The target was a nuclear transport factor 2 family protein from Paracoccaceae, or possibly one domain of it: MTFSFRDAERRLWLEGAEAFRDLLHDDAVMTLAMPGPVMSGDAIHDSIRDLPRWDDVTFRSVREADHIATHVFAYEAEGRRDGQNLYRAACLSVWANGDDGWRLIAHSQLPGDATGERHDA

The starting design was a 64-residue minibinder: SEKDKKFVRRLIRSMEENLPPEARKKLRKALKKHPNPKNARELLRILNREMPERKFKLPFAPPD

Predicted complex (target, then binder):
């Protein structure tokens, strides 16, 4: 069974803390979705704990790159809740393969809500 | 929790180091009005009320 980076990425959006417990690398770094400090370690888990969940997410313009034990998954995300497209962002994820399998080691989001494309309704 | 409060203190300190002086002033004023946020979500809610132009957001977070 081959690891699916798309399915793992969907879990991060849809399952929240459960996915991060399973998939986040101990050394992972994550930017805020705005100018500000970089998160690492427990800060990432704390930021995800008790968040509401997206009902669905669509990935567009997916681009992938491989390097030894490293996979880059870049995409445009569209997050949905209650049947509405509420959030768009350009995203970059880096996955690292190790003794425990593939884990997310870096992530960044650039929100696009200022473009006026957040809602089609 | 005590982990949440520790994280909030670290986040505030990091913001003080990385924000420009004008935003740091607003951060300090906001925290005087609303002391001791219990977690990062509460902190960012307070900051977005006081500095709506900056649109502080955690990754993967759906809107309120």
């Amino acid at each position: 069974m081959t690891f699916s980076f798309r399915d793992a990425e969907r879990r991060l959006w849809l399952e929240g803390a459960e996915a991060f417990r399973d998939l986040l690398h101990d050394d992972a770094v994550m930017t805020l979705a705005m100018p500000g400090p970089v998160m690492s370690g427990d800060a990432i888990h704390d930021s995800i704990r008790d968040l509401p969940r997206w009902d669905d997410v669509t990935f567009r313009s997916v681009r992938e790159a491989d390097h030894i034990a490293t996979h880059v998954f870049a995409y445009e995300a569209e997050g949905r809740r209650d049947g509405q497209n509420l959030y768009r962002a350009a995203c970059l994820s880096v996955w690292a393969n190790g003794d425990d399998g593939w884990r997310l080691i870096a992530h960044s989001q650039l929100p696009g809500d200022a473009t006026g494309e957040r809602h089609d309704a | 929790s005590e982990k949440d409060k520790k994280f909030v203190r670290r986040l505030i300190r990091s913001m003080e180091e990385n924000l420009p002086p004008e935003a740091r002033k607003k951060l300090r004023k906001a925290l005087k009005k609303h002391p001791n946020p219990k977690n990062a979500r509460e902190l960012l809610r307070i900051l977005n009320r006081e500095m709506p132009e900056r649109k502080f957001k955690l990754p993967f977070a759906p809107p309120d």

The site combined a largely nonpolar patch, including target Leu12, Trp13, Phe20 and Met30, with target loops around Pro37 and Trp54 and a helix bearing Asp46 and Ser47. The binder met it with its first and third helices and a C-terminal loop. All structures and binding changes here are computational predictions, not observations. Below, the target's residues are labelled as such, and all others are the binder's.

## Candidate 1: P59L

For the P59L variant, the interface was predicted to bind worse than the starting design, the first baseline. Pro59, in the C-terminal loop, had rested against target Met30, Leu32, Met39 and Gln109, whereas the variant could not be placed reliably. Leucine kept the nonpolar character, so proline's compact shape or backbone restraint may have mattered.

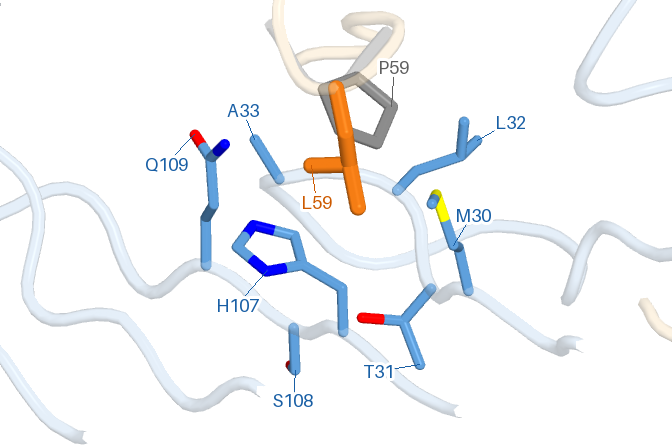
P59L near target Met30, Leu32 and Gln109, with the old side chain gray, the new one orange and target residues blue. These views use one predicted model apiece and draw its polar contacts as dashes; some don't hold up in repeat predictions, and the text doesn't count them.

## Candidate 2: P62V and P63L

P62V and P63L together gave a predicted tighter binder, which became the baseline. Val62 kept proline's contacts with target Pro52, Arg53, Trp54 and Arg81. Leu63 only grazed target Leu51, giving up a contact with target Trp54 and a backbone hydrogen bond to target Arg81. Elsewhere, Leu11 reached target Met34 and Lys57 lost its hold on target Ala33. These contacts did not clearly explain the gain.

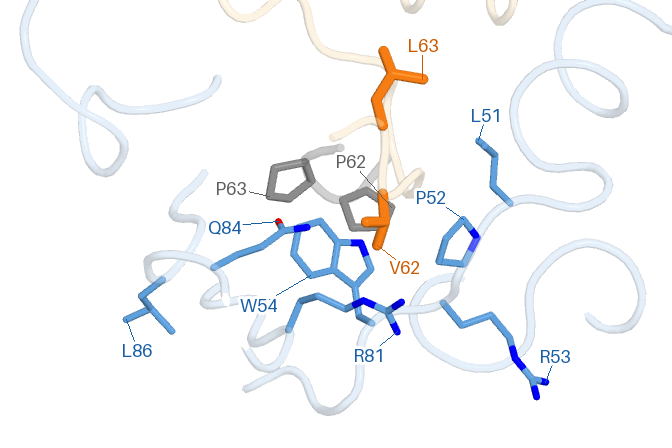
P62V and P63L beside target Leu51, Pro52, Trp54 and Arg81.

## Candidate 3: K3R and L58Y

Carrying K3R and L58Y, the binder was greatly impaired in predicted binding, and its placement became uncertain. Lys3, in the first helix, had made no lasting contact, while Leu58 had lain against target Ser47. The bulkier tyrosine may have crowded that spot, though neither substitution was tested alone.

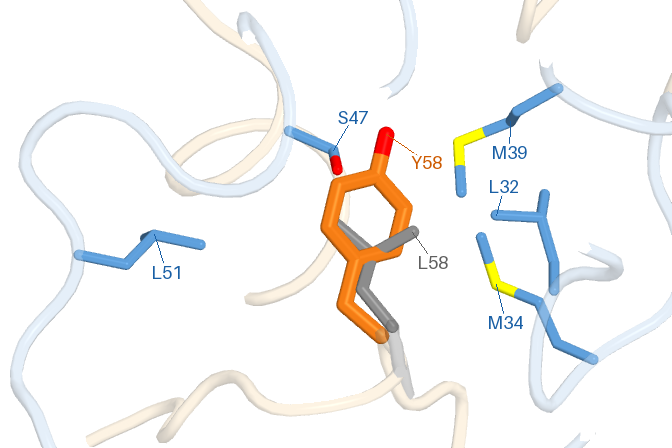
L58Y among target Leu32, Ser47 and Leu51.

## Candidate 4: L11N and D64S

The pair L11N and D64S sharply weakened predicted binding and left no dependable model of the complex. Leu11 had joined the first helix to target Leu32, Met34 and Pro37, while terminal Asp64 had no steady partner. Placing a polar amide against three nonpolar side chains was the likelier cost.

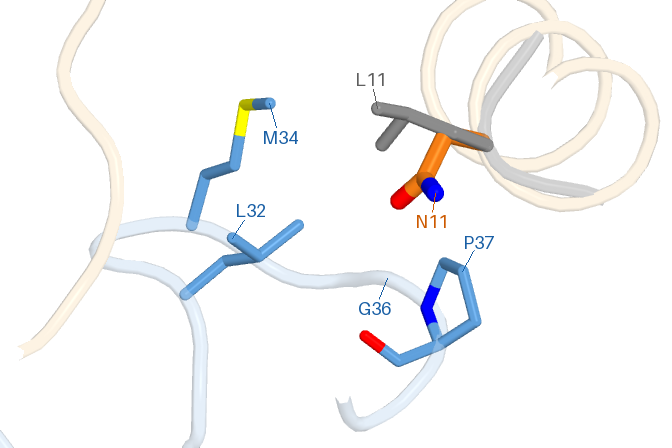
L11N, laid onto the earlier design's pose, near target Leu32, Met34 and Pro37.

## Candidate 5: F7L and K55P

Set against the baseline, F7L with K55P was computed to bind worse, with no clear binding geometry. Phe7 had covered target Pro37, Met39 and Ala43, and Lys55 had made no persistent contact. Leucine offered less surface and proline restricted the loop's backbone, and either could have been responsible.

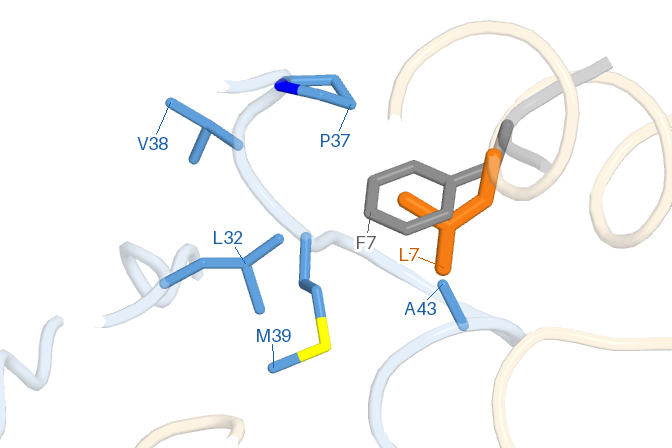
F7L, laid onto the earlier design's pose, near target Pro37, Met39 and Ala43.

## Candidate 6: K3R and A40I

As for K3R with A40I, the binder ended up binding better in the model, and both were carried forward. Neither position had previously held a steady contact. Arg3 now formed a salt bridge with target Asp42, and Ile40, in the third helix, reached target Leu32 and Ser47. Phe60 gained a backbone hydrogen bond to target Arg53 and Ala61 met target Ile48, while Val62 left target Arg81. Either new side chain could have helped, and the tolerance of Arg3 pointed to L58Y as candidate 3's problem.

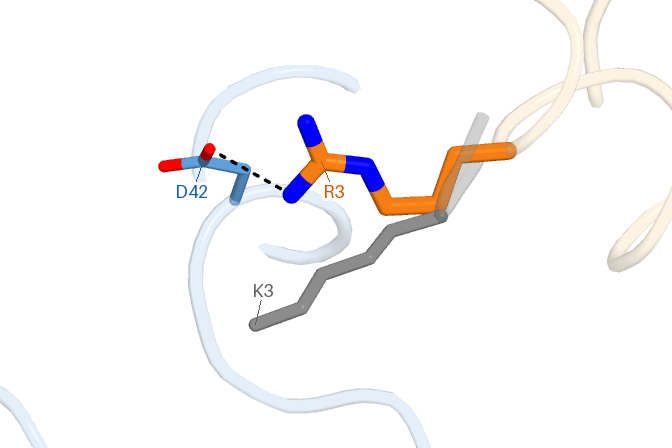
K3R beside target Asp42.

## Candidate 7: F7K and L58M

For the F7K and L58M variant, the interface was predicted to bind far worse, and no pose could be trusted. Lysine put a charge where Phe7 had touched nonpolar target Leu32, Pro37 and Met39, a plausible penalty. Methionine was a milder change, but may have fitted target Ser47 less well than branched Leu58.

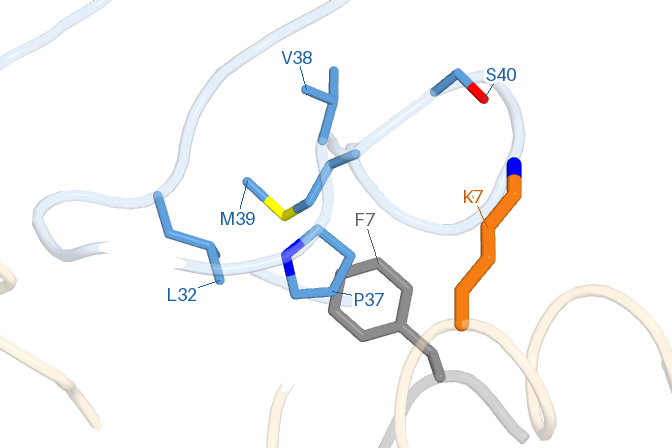
F7K, laid onto the earlier design's pose, near target Leu32, Pro37 and Met39.

## Candidate 8: L58H and D64A

L58H and D64A produced a much looser predicted binder that could not be positioned with confidence. Histidine brought a polar ring to Leu58's place against target Ser47, and alanine shortened Asp64, which by then touched target Pro52. Another setback involving position 58 suggested a preference for leucine, without isolating it.

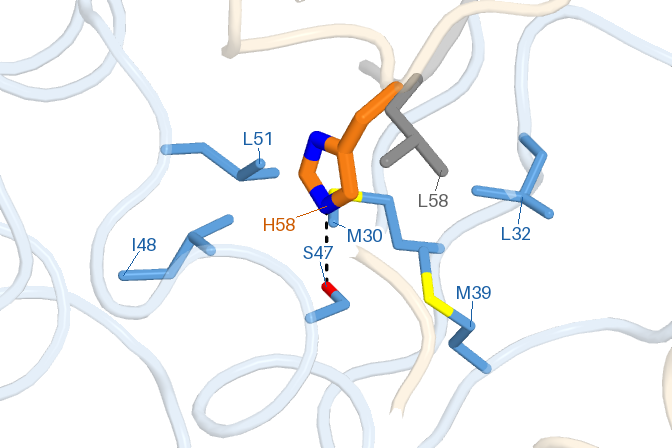
L58H among target Leu32, Ser47, Ile48 and Leu51.

## Candidate 9: R41K and L63P

With R41K and L63P, the binder was heavily impaired in predicted binding and had no well-defined placement. Arg41, in the third helix, had hydrogen-bonded to the backbone of target Asp46 and Arg49 and touched target Ser47 and Leu51, although it lay near the like charge of target Arg49. Leu63 had also touched target Leu51. Lysine kept the charge with fewer hydrogen-bond donors, and proline stiffened the tail again, but their effects could not be separated.

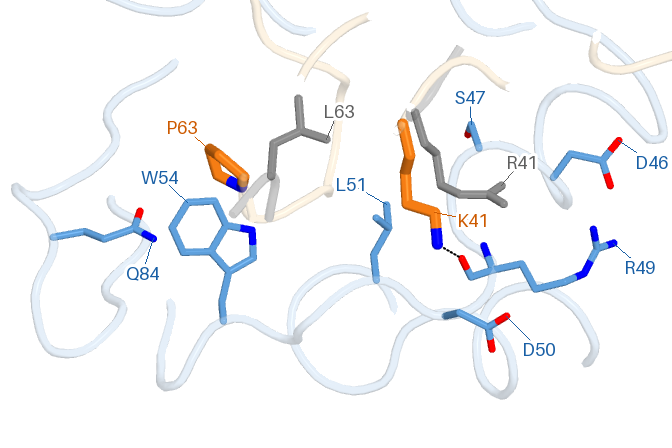
R41K and L63P near target Asp46, Arg49, Leu51 and Trp54.

## Candidate 10: L11F

The single substitution L11F impaired predicted binding. Phe11 touched the same target Leu32, Met34 and Pro37 as leucine had. However, Arg10 lost target Pro37, Ile40 lost target Leu32 and Asp64 lost target Pro52. The larger ring apparently kept its own partners at the expense of the fit elsewhere.

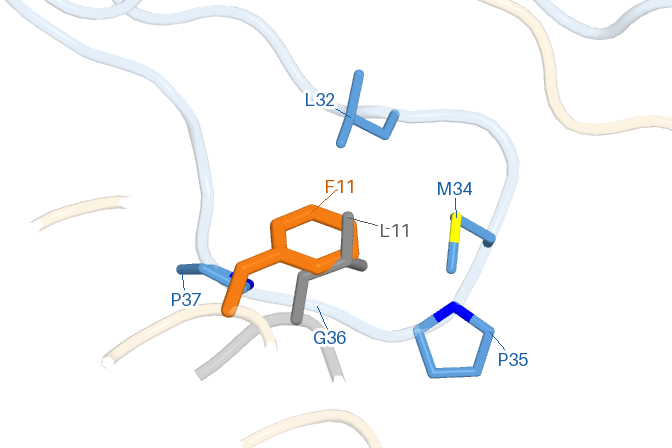
L11F against target Leu32, Met34 and Pro37.

## Candidate 11: P59Y and L63Y

Compared with the baseline, P59Y with L63Y was computed to bind far worse and yielded no reliable pose. Large aromatic side chains replaced both Pro59, nestled among target Met30, Leu32, Met39 and Gln109, and Leu63, beside target Leu51. The result agreed with candidate 1 in suggesting little room at position 59, though Tyr63 may have contributed.

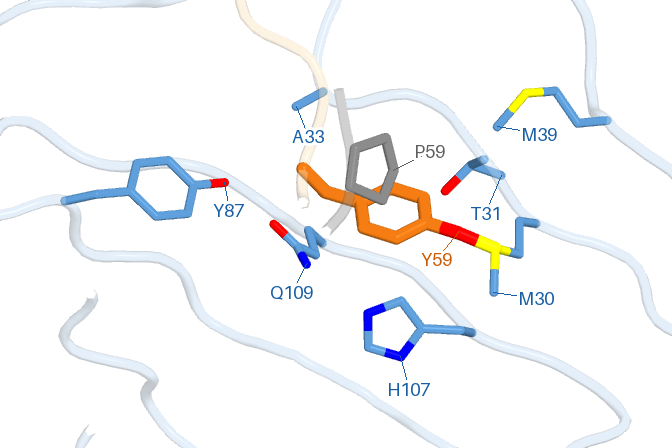
P59Y near target Met30, Met39, Tyr87 and Gln109.

## Candidate 12: R10H and F56I

As for R10H with F56I, the binder ended up much weaker in the prediction. His10 did not keep arginine's contact with target Pro37, while Ile56 still touched target Met34 as phenylalanine had. Leu44 lost target Met34, Pro59 lost target Met30, and Arg41 lost its hydrogen bond to the backbone of target Asp46. The scattered losses suggested a general loosening that could not be assigned to either substitution.

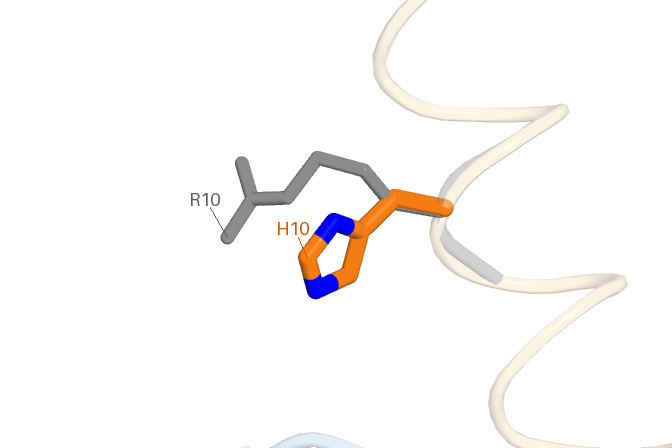
R10H, with the old binder laid onto the new pose and no target residue close enough to be drawn.

## Candidate 13: L11W and D64Y

For the L11W and D64Y variant, the interface was expected to bind far worse, and its geometry was unresolved. Tryptophan was probably too large for Leu11's seat on target Leu32, Met34 and Pro37, consistent with L11F. Replacing Asp64, next to target Pro52, also added bulk and removed a charge.

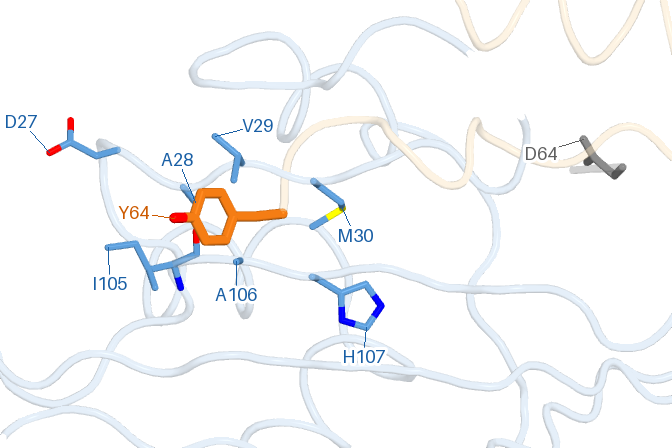
D64Y, laid onto the earlier design's pose, near target Asp27, Val29, Met30 and His107.

## Candidate 14: N18V and V62P

N18V and V62P made a looser predicted binder than the baseline. Val18, in the first helix, kept asparagine's contact with target Pro35. Pro62 still touched target Pro52, Arg53 and Trp54 and added target Arg81, but lacked the amide hydrogen for valine's backbone hydrogen bond to target Pro52. That loss may have outweighed both the extra contact and the easing of Arg41's like-charge approach to target Arg49.

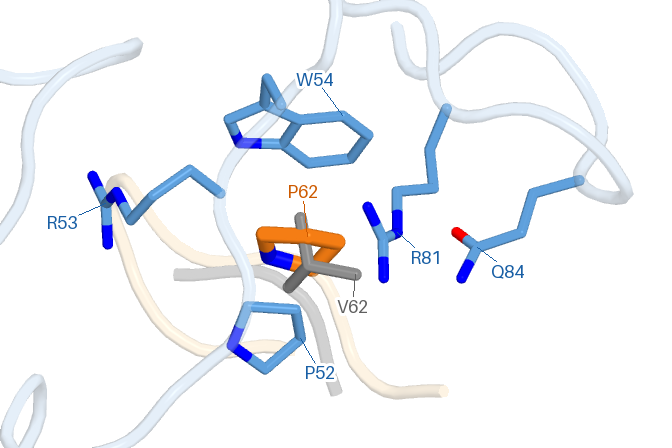
V62P beside target Pro52, Arg53, Trp54 and Arg81.

## Candidate 15: F7L and R10S

Carrying F7L and R10S, the binder was improved in predicted binding and became the baseline. Both smaller side chains still touched target Pro37, although position 7 gave up target Leu32 and Met39. Ser14 gained a hydrogen bond to the backbone of target Pro35, and Arg41 no longer crowded target Arg49. Arg3's salt bridge and Leu44's contact with target Met34 disappeared. Less bulk may have let the first helix settle better against the target loop. Leu7 was acceptable here, casting suspicion on K55P in candidate 5, though the background differed.

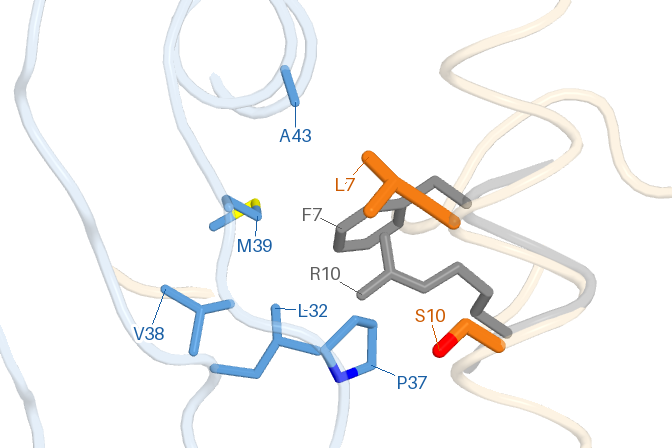
F7L and R10S near target Leu32, Pro37 and Met39.

## Candidate 16: L58F and F60I

The pair L58F and F60I severely reduced predicted binding and left the pose in doubt. Phe60 had engaged target Leu12, Trp13, Phe20, Met30 and His107, with a backbone hydrogen bond to target Trp54. Isoleucine probably could not fill that aromatic-rich pocket, while Phe58 again put a ring where leucine had met target Ser47.

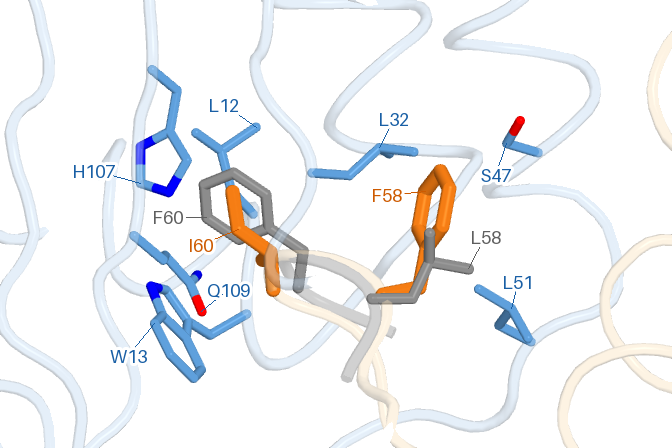
F60I and L58F among target Leu12, Trp13, Ser47 and His107.

## Candidate 17: S10R and V62N

Measured against the baseline's prediction, S10R with V62N came out far worse, with no credible placement. Arginine returned to a position beside target Pro37 where earlier baselines had accommodated it. That made Asn62 the stronger suspect, since it put a polar amide where valine had lain against target Pro52, Arg53, Trp54 and Arg81.

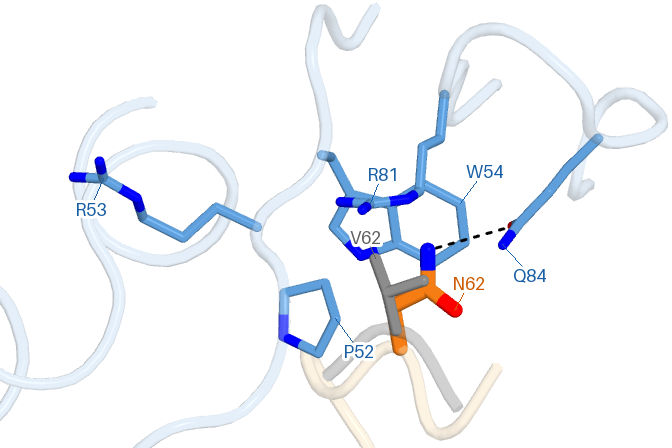
V62N beside target Pro52, Arg53, Trp54 and Arg81.

## Candidate 18: L63V

As for L63V, the binder ended up binding far worse in the model. Leu63 had only brushed target Leu51 and Gln84, and valine made no steady contact. The pose shifted: Leu7 and Ser10 left target Pro37, and Leu11 left target Leu32. Ser14 gained target Pro37, Phe60 gained target Leu104, and Val62 regained its backbone hydrogen bond to target Pro52. Leucine's light contacts did not explain so large a loss, so valine's branching near the backbone may have altered the tail's shape.

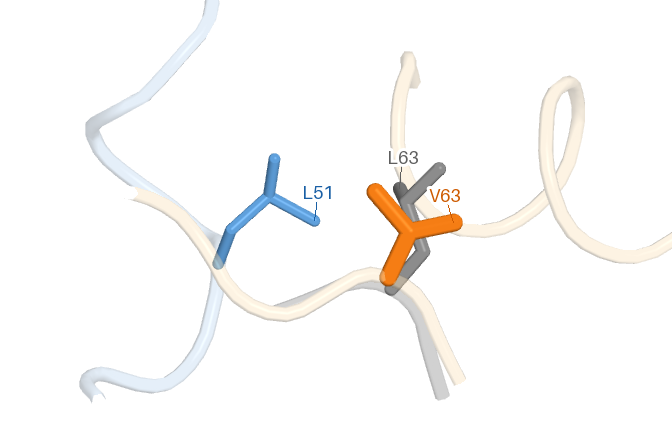
L63V near target Leu51.

## Candidate 19: R41A

For the R41A variant, the interface was predicted to bind better, and the substitution was kept. Arg41 had touched target Leu51 and hydrogen-bonded to the backbone of target Arg49. Alanine gave up that bond but touched both target Ser47 and Leu51, and Leu63 settled against target Leu51 too. A small, uncharged side chain probably allowed a closer fit, worth more than the hydrogen bond.

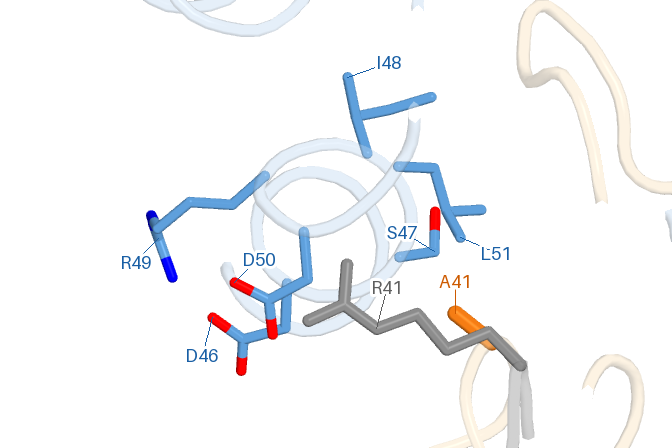
R41A near target Ser47, Arg49 and Leu51.

## The final design and the site's preferences

Candidate 19 was the best design overall, with a confidently modelled interface and far better predicted binding than the start. It carried K3R, F7L, R10S, A40I, R41A, P62V and P63L.

Its sequence was: SERDKKLVRSLIRSMEENLPPEARKKLRKALKKHPNPKNIAELLRILNREMPERKFKLPFAVLD

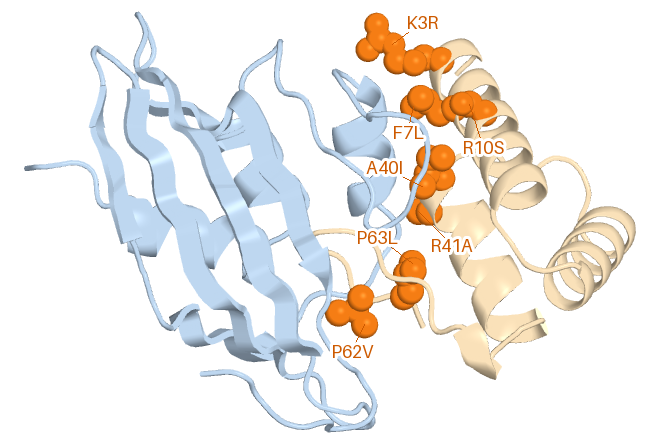
The whole final complex, with the target pale blue, the binder pale orange and side chains that differ from the start as orange spheres.

In the C-terminal loop, the predictions favored aromatic Phe60 in the pocket around target Trp13 and Phe20, compact Pro59 against target Met30 and Gln109, and Leu58 beside target Ser47. They also favored nonpolar Val62, able to hydrogen-bond through its backbone to target Pro52, and Leu63 near target Leu51. Of these, only positions 59 and 63 were tested alone.

On the helices, they favored medium-sized, nonpolar Leu11 against target Leu32, Met34 and Pro37, the smaller Leu7 and Ser10 together beside target Pro37, and small Ala41 against target Ser47 and Leu51. Arg3 and Ile40 helped as a pair, but in the final model Arg3 bonded to the backbone of target Ser40 instead, and Ile40 had no steady contact.

The predictions argued against enlarging positions 11 and 59 or shortening Leu63 to valine. Less directly, they argued against replacing Leu58 or Phe60, and against charged or polar side chains at positions 7, 11 and 62. Overall, they favored a close fit of mostly nonpolar side chains over added bulk.